Engineer: The target is a thioesterase superfamily protein from Megamonas hypermegale.

Target sequence: MIKELKTGIIGVAKTIVNEQNTAKAMKSGTLDVFATPCMCALMEEASCSCINAYLDEGCGTVGISLNITHDRPSAIGDEIVATATLIKIEGRKLTFEVQAKDDDKIIGKGTHERFIINNEKFMAKLNK

Starting nanobody, numbered sequentially along the chain: EVQLVESGGGLVQPGRSLTLSCAASGFTVSDSFMGWYRQAPGKQRELVAAILIVGTVYADSVKGRFTISRDNAKNSIYLQMNSLRPEDTALYYCAKVYFETPNLRDLSAVAYWGQGTQVTVSS

Co-folded model of the target and the binder:
């Protein structure tokens, strides 16, 4: 059942900071703090979960931009919650506001753009 | 204790402007999703505008005429309503919205409601 996409829908994704998603582990820094690229990945996961049920069968999205700040560090053991709100629809281009919390504090925020694609057609072009 | 206190409603003529205010206590507005919802006579309550951490979402019927904003120092949000129309007549509610809501437009998204302020647009 296909529902019409509308701004204001929200996706959520969660993770726990561990030895695999620290800046040290990701080689994006030297400290055992939650890695910025892992926060970005979690924000993308939230964005996908926001709109997945609204896509036509055989369709998905690909990320085309991510513009964020990572404003607070998080320690191993912290639960991180990312949310993505659909704030703009321009044909097949979707814009999300993304943010992440650790406890009740915002640790990062920004915008993310994704493009709706037909999965099979997209992969056919790539594999040729 | 969470409290939301709206003010600024009133009777205005079509085409005029009003500013609604909502003072929040018991939580930090800058770390929260907040919104204005309204209920016209005989209708269900509906989203007017939401302010997120960075950006905003508007109902189609008010886009371009209404602006939601936030003042972190006063722990408050505002709704600037321009070019008012009779169909904007409603009880307007300030709301604190759940961070993990699946949809801002669902009323279940709201964790706490204010008591509302009446806006009446009439000749």
């Amino acid at each position: 059942m296909i529902k019409e996409l509308k701004t204001g829908i929200i996706g959520v994704a969660k993770t726990i900071v561990n030895e695999q998603n620290t800046a040290k582990a990701m080689k994006s820094g030297t400290l055992d703090v939650f890695a910025t690229p892992c926060m970005c990945a979690l924000m993308e996961e939230a964005s996908c979960s926001c709109i997945n049920a609204y896509l036509d069968e055989g369709c998905g999205t690909v990320g085309i931009s991510l513009n964020i700040t990572h404003d607070r560090p998080s320690a191993i053991g912290d639960e991180i919650v990312a949310t993505a709100t659909l704030i703009k629809i321009e044909g097949r281009k979707l814009t999300f506001e993304v943010q992440a919390k650790d406890d009740d504090k915002i640790i990062g925020k920004g915008t993310h753009e994704r493009f709706i694609i037909n999965n099979e057609k997209f992969m056919a072009k790539l594999n040729k | 204790e969470v409290q939301l206190v709206e003010s600024g409603g009133g009777l205005v003529q079509p085409g005029r402007s009003l500013t609604l205010s909502c003072a929040a206590s018991g939580f930090t507005v800058s770390d929260s999703f907040m919104g204005w919802y309204r209920q016209a006579p005989g209708k269900q309550r509906e989203l007017v505008a939401a302010i997120l951490i960075v950006g905003t979402v508007y109902a189609d019927s008010v886009k371009g005429r209404f602006t939601i904003s936030r003042d972190n120092a006063k722990n408050s949000i505002y709704l600037q309503m321009n070019s008012l129309r009779p169909e904007d007549t409603a009880l307007y509610y300030c709301a604190k919205v759940y961070f993990e809501t699946p949809n801002l437009r669902d009323l279940s998204a709201v964790a706490y409601w204010g008591q509302g302020t009446q806006v009446t647009v009439s000749s």

Analyst: All structures and effects on binding here are model predictions, not measurements.

Engineer: How does Ile53Tyr/Arg105Gln, in the binder's CDR2 and CDR3, compare with the start?

Analyst: It ranks far worse. Tyr53 keeps the backbone hydrogen bond to target Glu97 but loses contact with target Lys109, while Gln105 gives up arginine's hydrogen bonds to target Thr7. The binder's Asp31 and Phe99 lose contacts too. Either mutation could be responsible, and neither is kept.

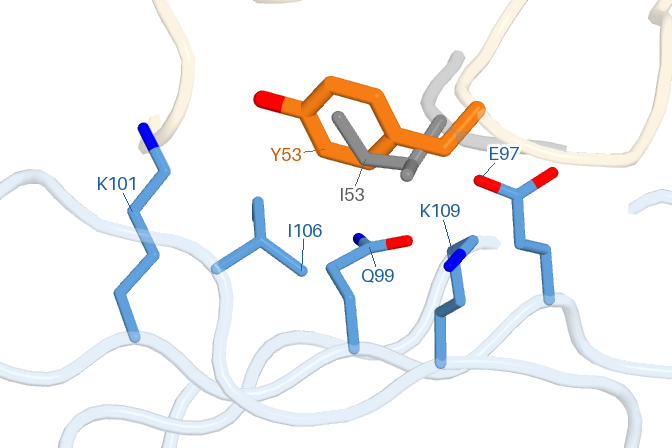
Ile53Tyr near target Glu97, Gln99, Ile106 and Lys109, with the old side chain gray, the new one orange and target residues blue. Throughout, dashed lines are the polar contacts of just the one model drawn; the text counts only contacts that most of the models share.

Engineer: What about Gly55Ser/Thr101Ser, in the same two loops?

Analyst: This mutant ranks higher and becomes the running best. Ser55 retains the backbone hydrogen bond to target Glu97, adds one through its hydroxyl, and rests against target Ile87, as binder Val57 now does. Some contacts from binder Asp31, Phe33 and Ile53 disappear. Ser101, like threonine, only grazes target Ile10. A hydroxyl suits a carboxylate, so Ser55 is the likelier contributor, though the pair doesn't isolate it.

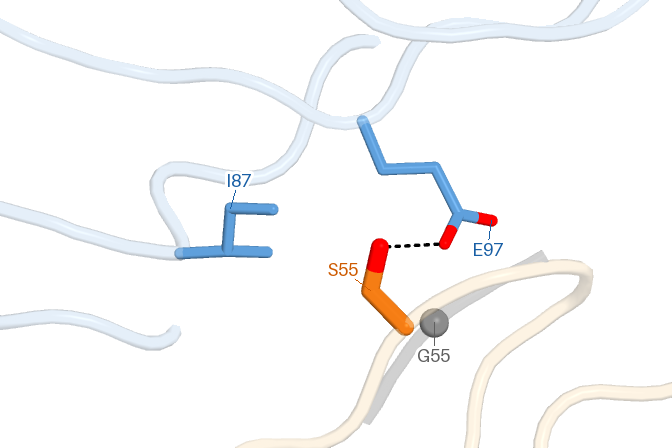
Gly55Ser beside target Ile87 and Glu97.

Engineer: And adding Val54Ile in CDR2?

Analyst: That is expected to enhance affinity, and it carries forward. Isoleucine preserves valine's backbone hydrogen bond and packing with target Glu97, and also reaches target Gly110. Glycine has no side chain, so the extra carbon probably fills a shallow space above it.

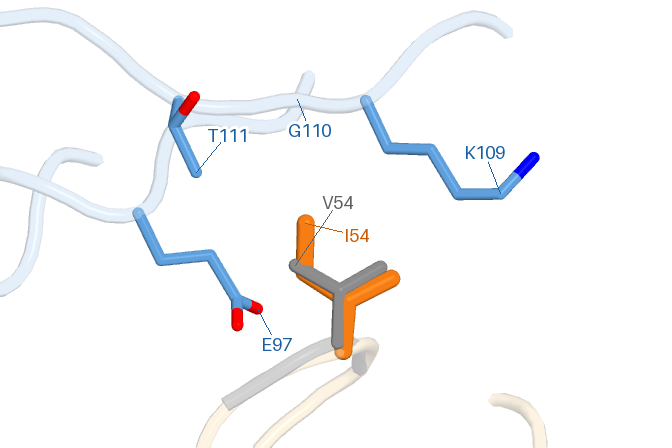
Val54Ile with target Glu97, Lys109, Gly110 and Thr111.

Engineer: What does Arg105Gln do by itself on that background?

Analyst: It ranks lower, so arginine stays. Arg105 hydrogen-bonds to both the backbone and side chain of target Thr7, in a loop, whereas glutamine hardly reaches that residue. Arginine's length and multiple donor groups appear to matter here.

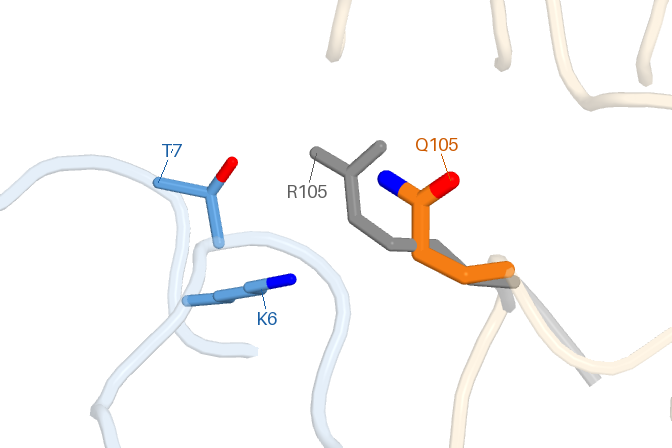
Arg105Gln next to target Lys6 and Thr7.

Engineer: How does Asp31Glu/Phe99Gly fare, in CDR1 and CDR3?

Analyst: It ranks about the same, leaving the running best unchanged. Either acid at binder position 31 only brushes target Lys101 and Ile106. Glycine removes the ring's packing against target Thr83, Gln99 and Lys101, and binder Glu100 loses its salt bridge to target Lys14. The contacts don't explain why this costs so little; perhaps those interactions contribute less than they seem to.

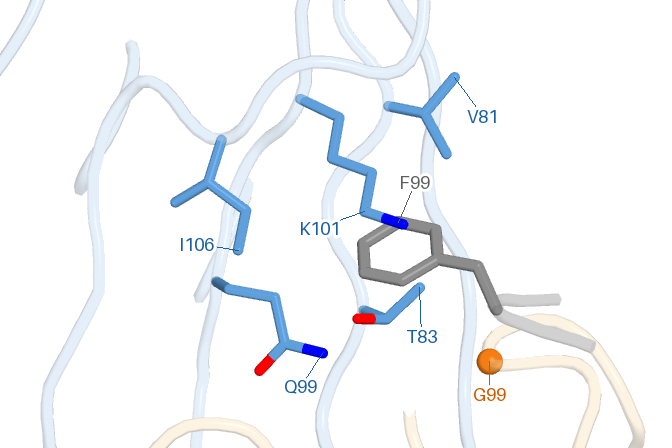
Phe99Gly among target Val81, Thr83, Gln99 and Lys101.

Engineer: Back in CDR2, what happens with Ile54Trp?

Analyst: The calculation disfavors it. Tryptophan maintains isoleucine's contacts with target Glu97 and Gly110 and adds packing against target Lys109, so lost contacts aren't the explanation. The large, rigid ring may fit this strand surface less comfortably.

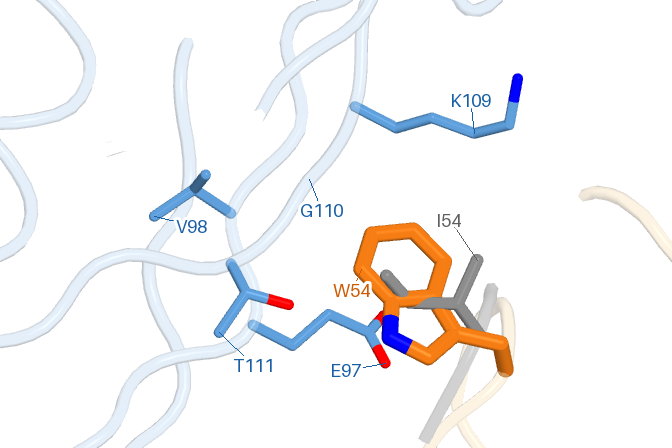
Ile54Trp alongside target Glu97, Lys109 and Gly110.

Engineer: And Ile54Tyr?

Analyst: It also ranks worse, and Ile54 remains. Tyrosine touches the same target residues as tryptophan, while binder Ser55 loses packing against target Glu97 and binder Glu100 against target Val12. Together, these mutants suggest that the site prefers a compact aliphatic group to an aromatic ring.

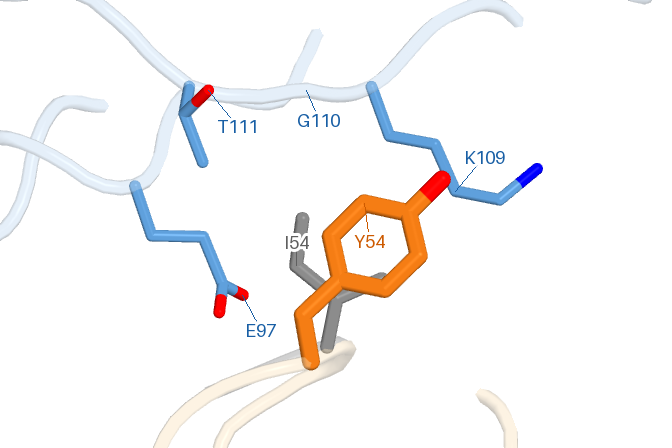
Ile54Tyr with target Glu97, Lys109, Gly110 and Thr111.

Engineer: What is the effect of Ser101Val in CDR3?

Analyst: Predicted affinity is essentially unchanged, and serine is retained. Both side chains make only glancing contact with target Ile10, so the more hydrophobic valine presumably finds little surface to bury.

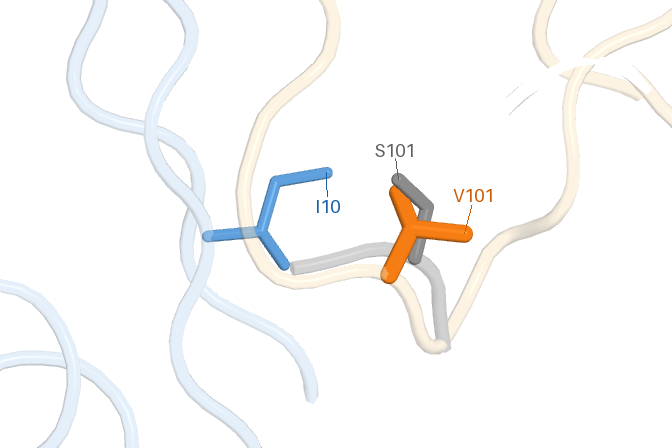
Ser101Val near target Ile10.

Engineer: Further along that loop, how about Leu104Gln?

Analyst: That is expected to reduce affinity sharply, so it is dropped. The main-chain hydrogen bond with target Gly8 survives, as does contact with target Ile10, but packing against that glycine is lost. A new contact between binder Phe33 and target Thr83 doesn't make up for it. Leucine probably covers a nonpolar patch where a polar amide would shed water with little in return.

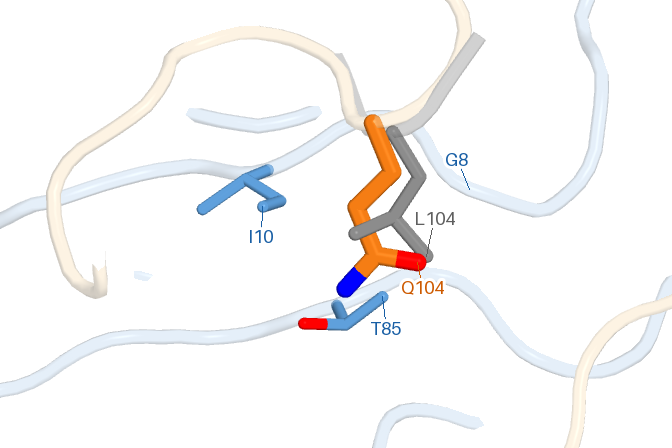
Leu104Gln beside target Gly8, Ile10 and Thr85.

Engineer: What comes of Ile53Pro/Asn103Leu, spanning CDR2 and CDR3?

Analyst: It ranks far below the running best, and the model cannot place it reliably on the target. In the running best, Ile53 makes a backbone hydrogen bond to target Glu97 and leans on target Ile106, while Asn103 lies against target Ile9. Proline lacks an amide hydrogen and restricts the backbone, which could disrupt CDR2, but its effect can't be separated from that of Leu103.

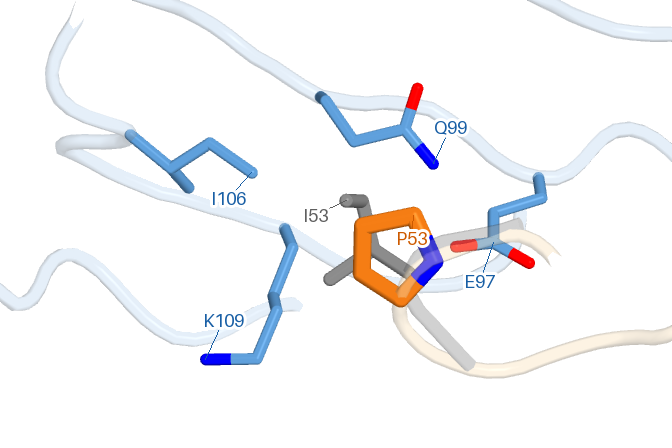
Ile53Pro with target Glu97, Gln99, Ile106 and Lys109.

Engineer: How about the neighboring CDR2 mutations Ile54Lys/Ser55Lys?

Analyst: That mutant is far inferior by the score and is set aside. No dependable binding geometry emerges, so its contacts are unknown. Lysines might look complementary to target Glu97, but they replace the isoleucine that reaches target Gly110 and the hydroxyl that bonds to the acid. Crowding, or repulsion from nearby target lysines, is plausible.

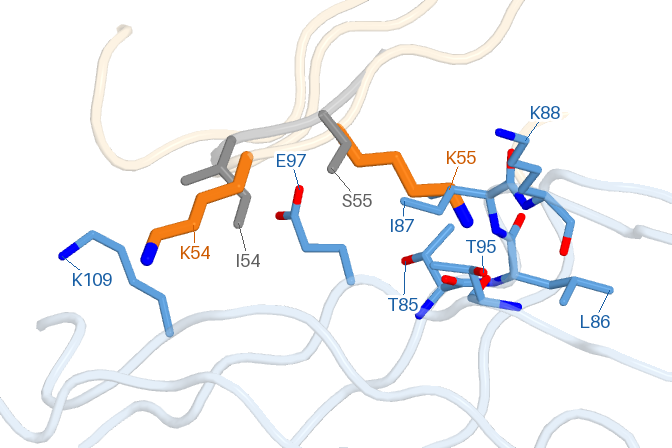
Ile54Lys/Ser55Lys laid onto the earlier design's pose, near target Ile87, Lys88, Glu97 and Lys109.

Engineer: Where does Asp31Lys/Ile54Asn land, in CDR1 and CDR2?

Analyst: It ranks lower, so neither mutation is kept. Asn54 holds the backbone hydrogen bond to target Glu97 but no longer packs against it or target Gly110. Lys31 remains peripheral, and binder Phe99 loses contact with target Gln99. Poorer packing at binder position 54 is a reasonable explanation, although the charge reversal may contribute.

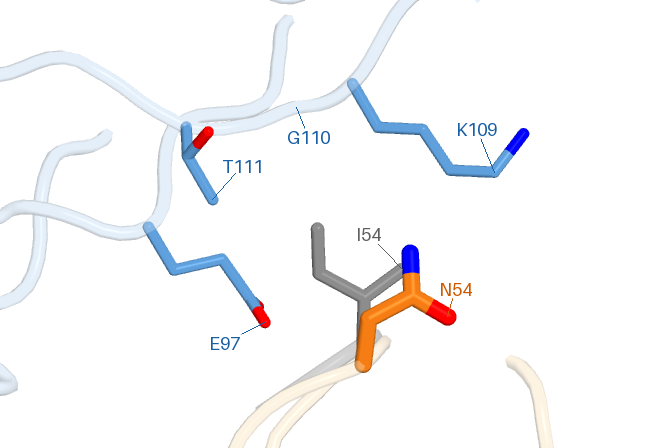
Ile54Asn near target Glu97, Lys109 and Gly110.

Engineer: What does Phe99Asp do in CDR3?

Analyst: It is favored by the calculation and becomes the running best. The ring's packing against target Thr83, Gln99 and Lys101 gives way to a hydrogen bond with that glutamine and a salt bridge with that lysine. Binder Glu100 loses contact with target Val81. A carboxylate seems to match these polar partners better than a phenyl ring, which also fits the earlier tolerance of glycine.

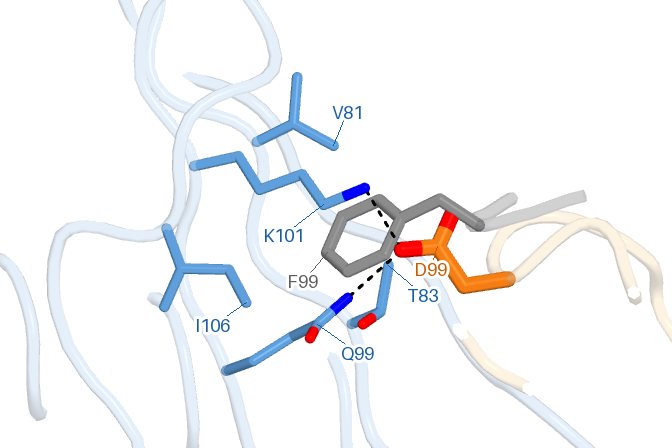
Phe99Asp among target Val81, Thr83, Gln99 and Lys101.

Engineer: With that in place, what about Ile53Leu in CDR2?

Analyst: The ranking is about level, so isoleucine stays. Leucine preserves the backbone hydrogen bond to target Glu97 and the contact with target Ile106, and also meets target Gln99 and Lys109. Touching more residues brings no clear predicted benefit here.

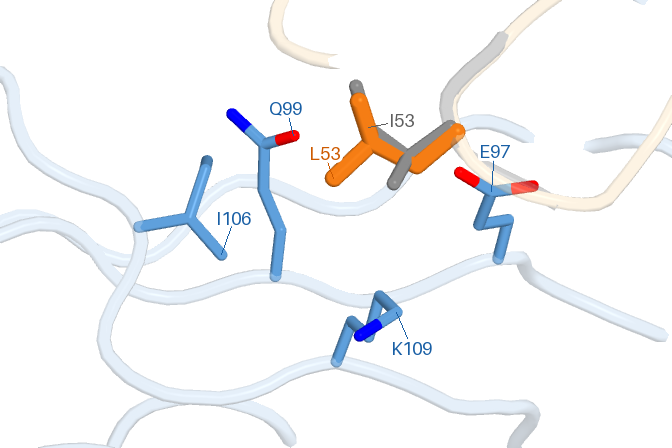
Ile53Leu beside target Glu97, Gln99, Ile106 and Lys109.

Engineer: And Ser101Tyr in CDR3?

Analyst: It is comparable by the score and isn't adopted. Even tyrosine only skims target Ile10, as serine does, while binder Phe33 loses contact with target Gln99. As with valine, the side chain appears to lie mostly outside the interface.

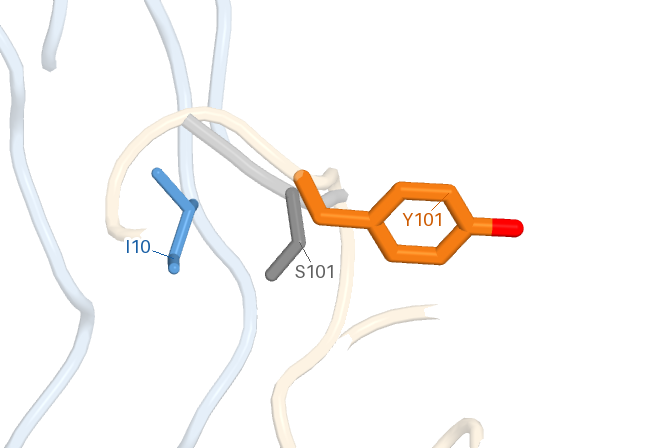
Ser101Tyr next to target Ile10.

Engineer: Which design is best overall?

Analyst: The one carrying Val54Ile/Gly55Ser/Phe99Asp/Thr101Ser. It ranks far better than the start, and its interface is predicted with confidence.

Its sequence is: EVQLVESGGGLVQPGRSLTLSCAASGFTVSDSFMGWYRQAPGKQRELVAAILIISTVYADSVKGRFTISRDNAKNSIYLQMNSLRPEDTALYYCAKVYDESPNLRDLSAVAYWGQGTQVTVSS

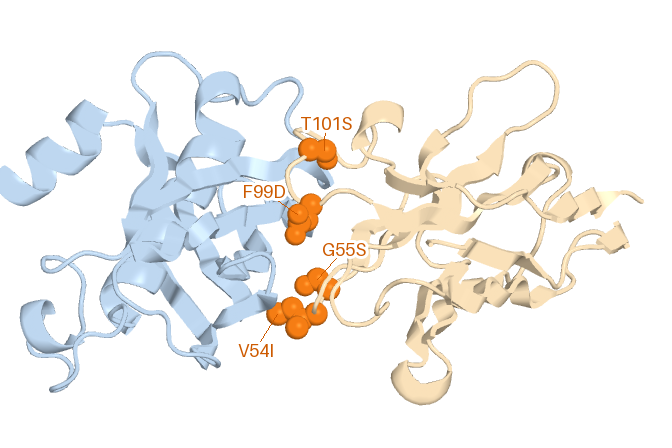
The whole final complex, with the target pale blue, the binder pale orange and side chains that differ from the start as orange spheres.

Engineer: So what does this target want from a binder?

Analyst: The predictions favor a CDR2 whose backbone at positions 53 to 55 hydrogen-bonds to target Glu97. Isoleucine or leucine suits 53, isoleucine does best among the residues tried at 54, and a small hydroxyl probably helps at 55.

In CDR3, they favor aspartate at 99, facing target Gln99 and Lys101, leucine at 104 over target Gly8 and Ile10, and arginine at 105 reaching target Thr7. Binder Pro102 and Leu104 also pair their backbones with the target's strand, while binder position 101 tolerates varied side chains.

They disfavor aromatic rings at binder position 54 and glutamine at 104 or 105. Tyrosine or proline at 53, asparagine at 54, and lysines at 54 and 55 also look risky, although that evidence comes only from double mutants.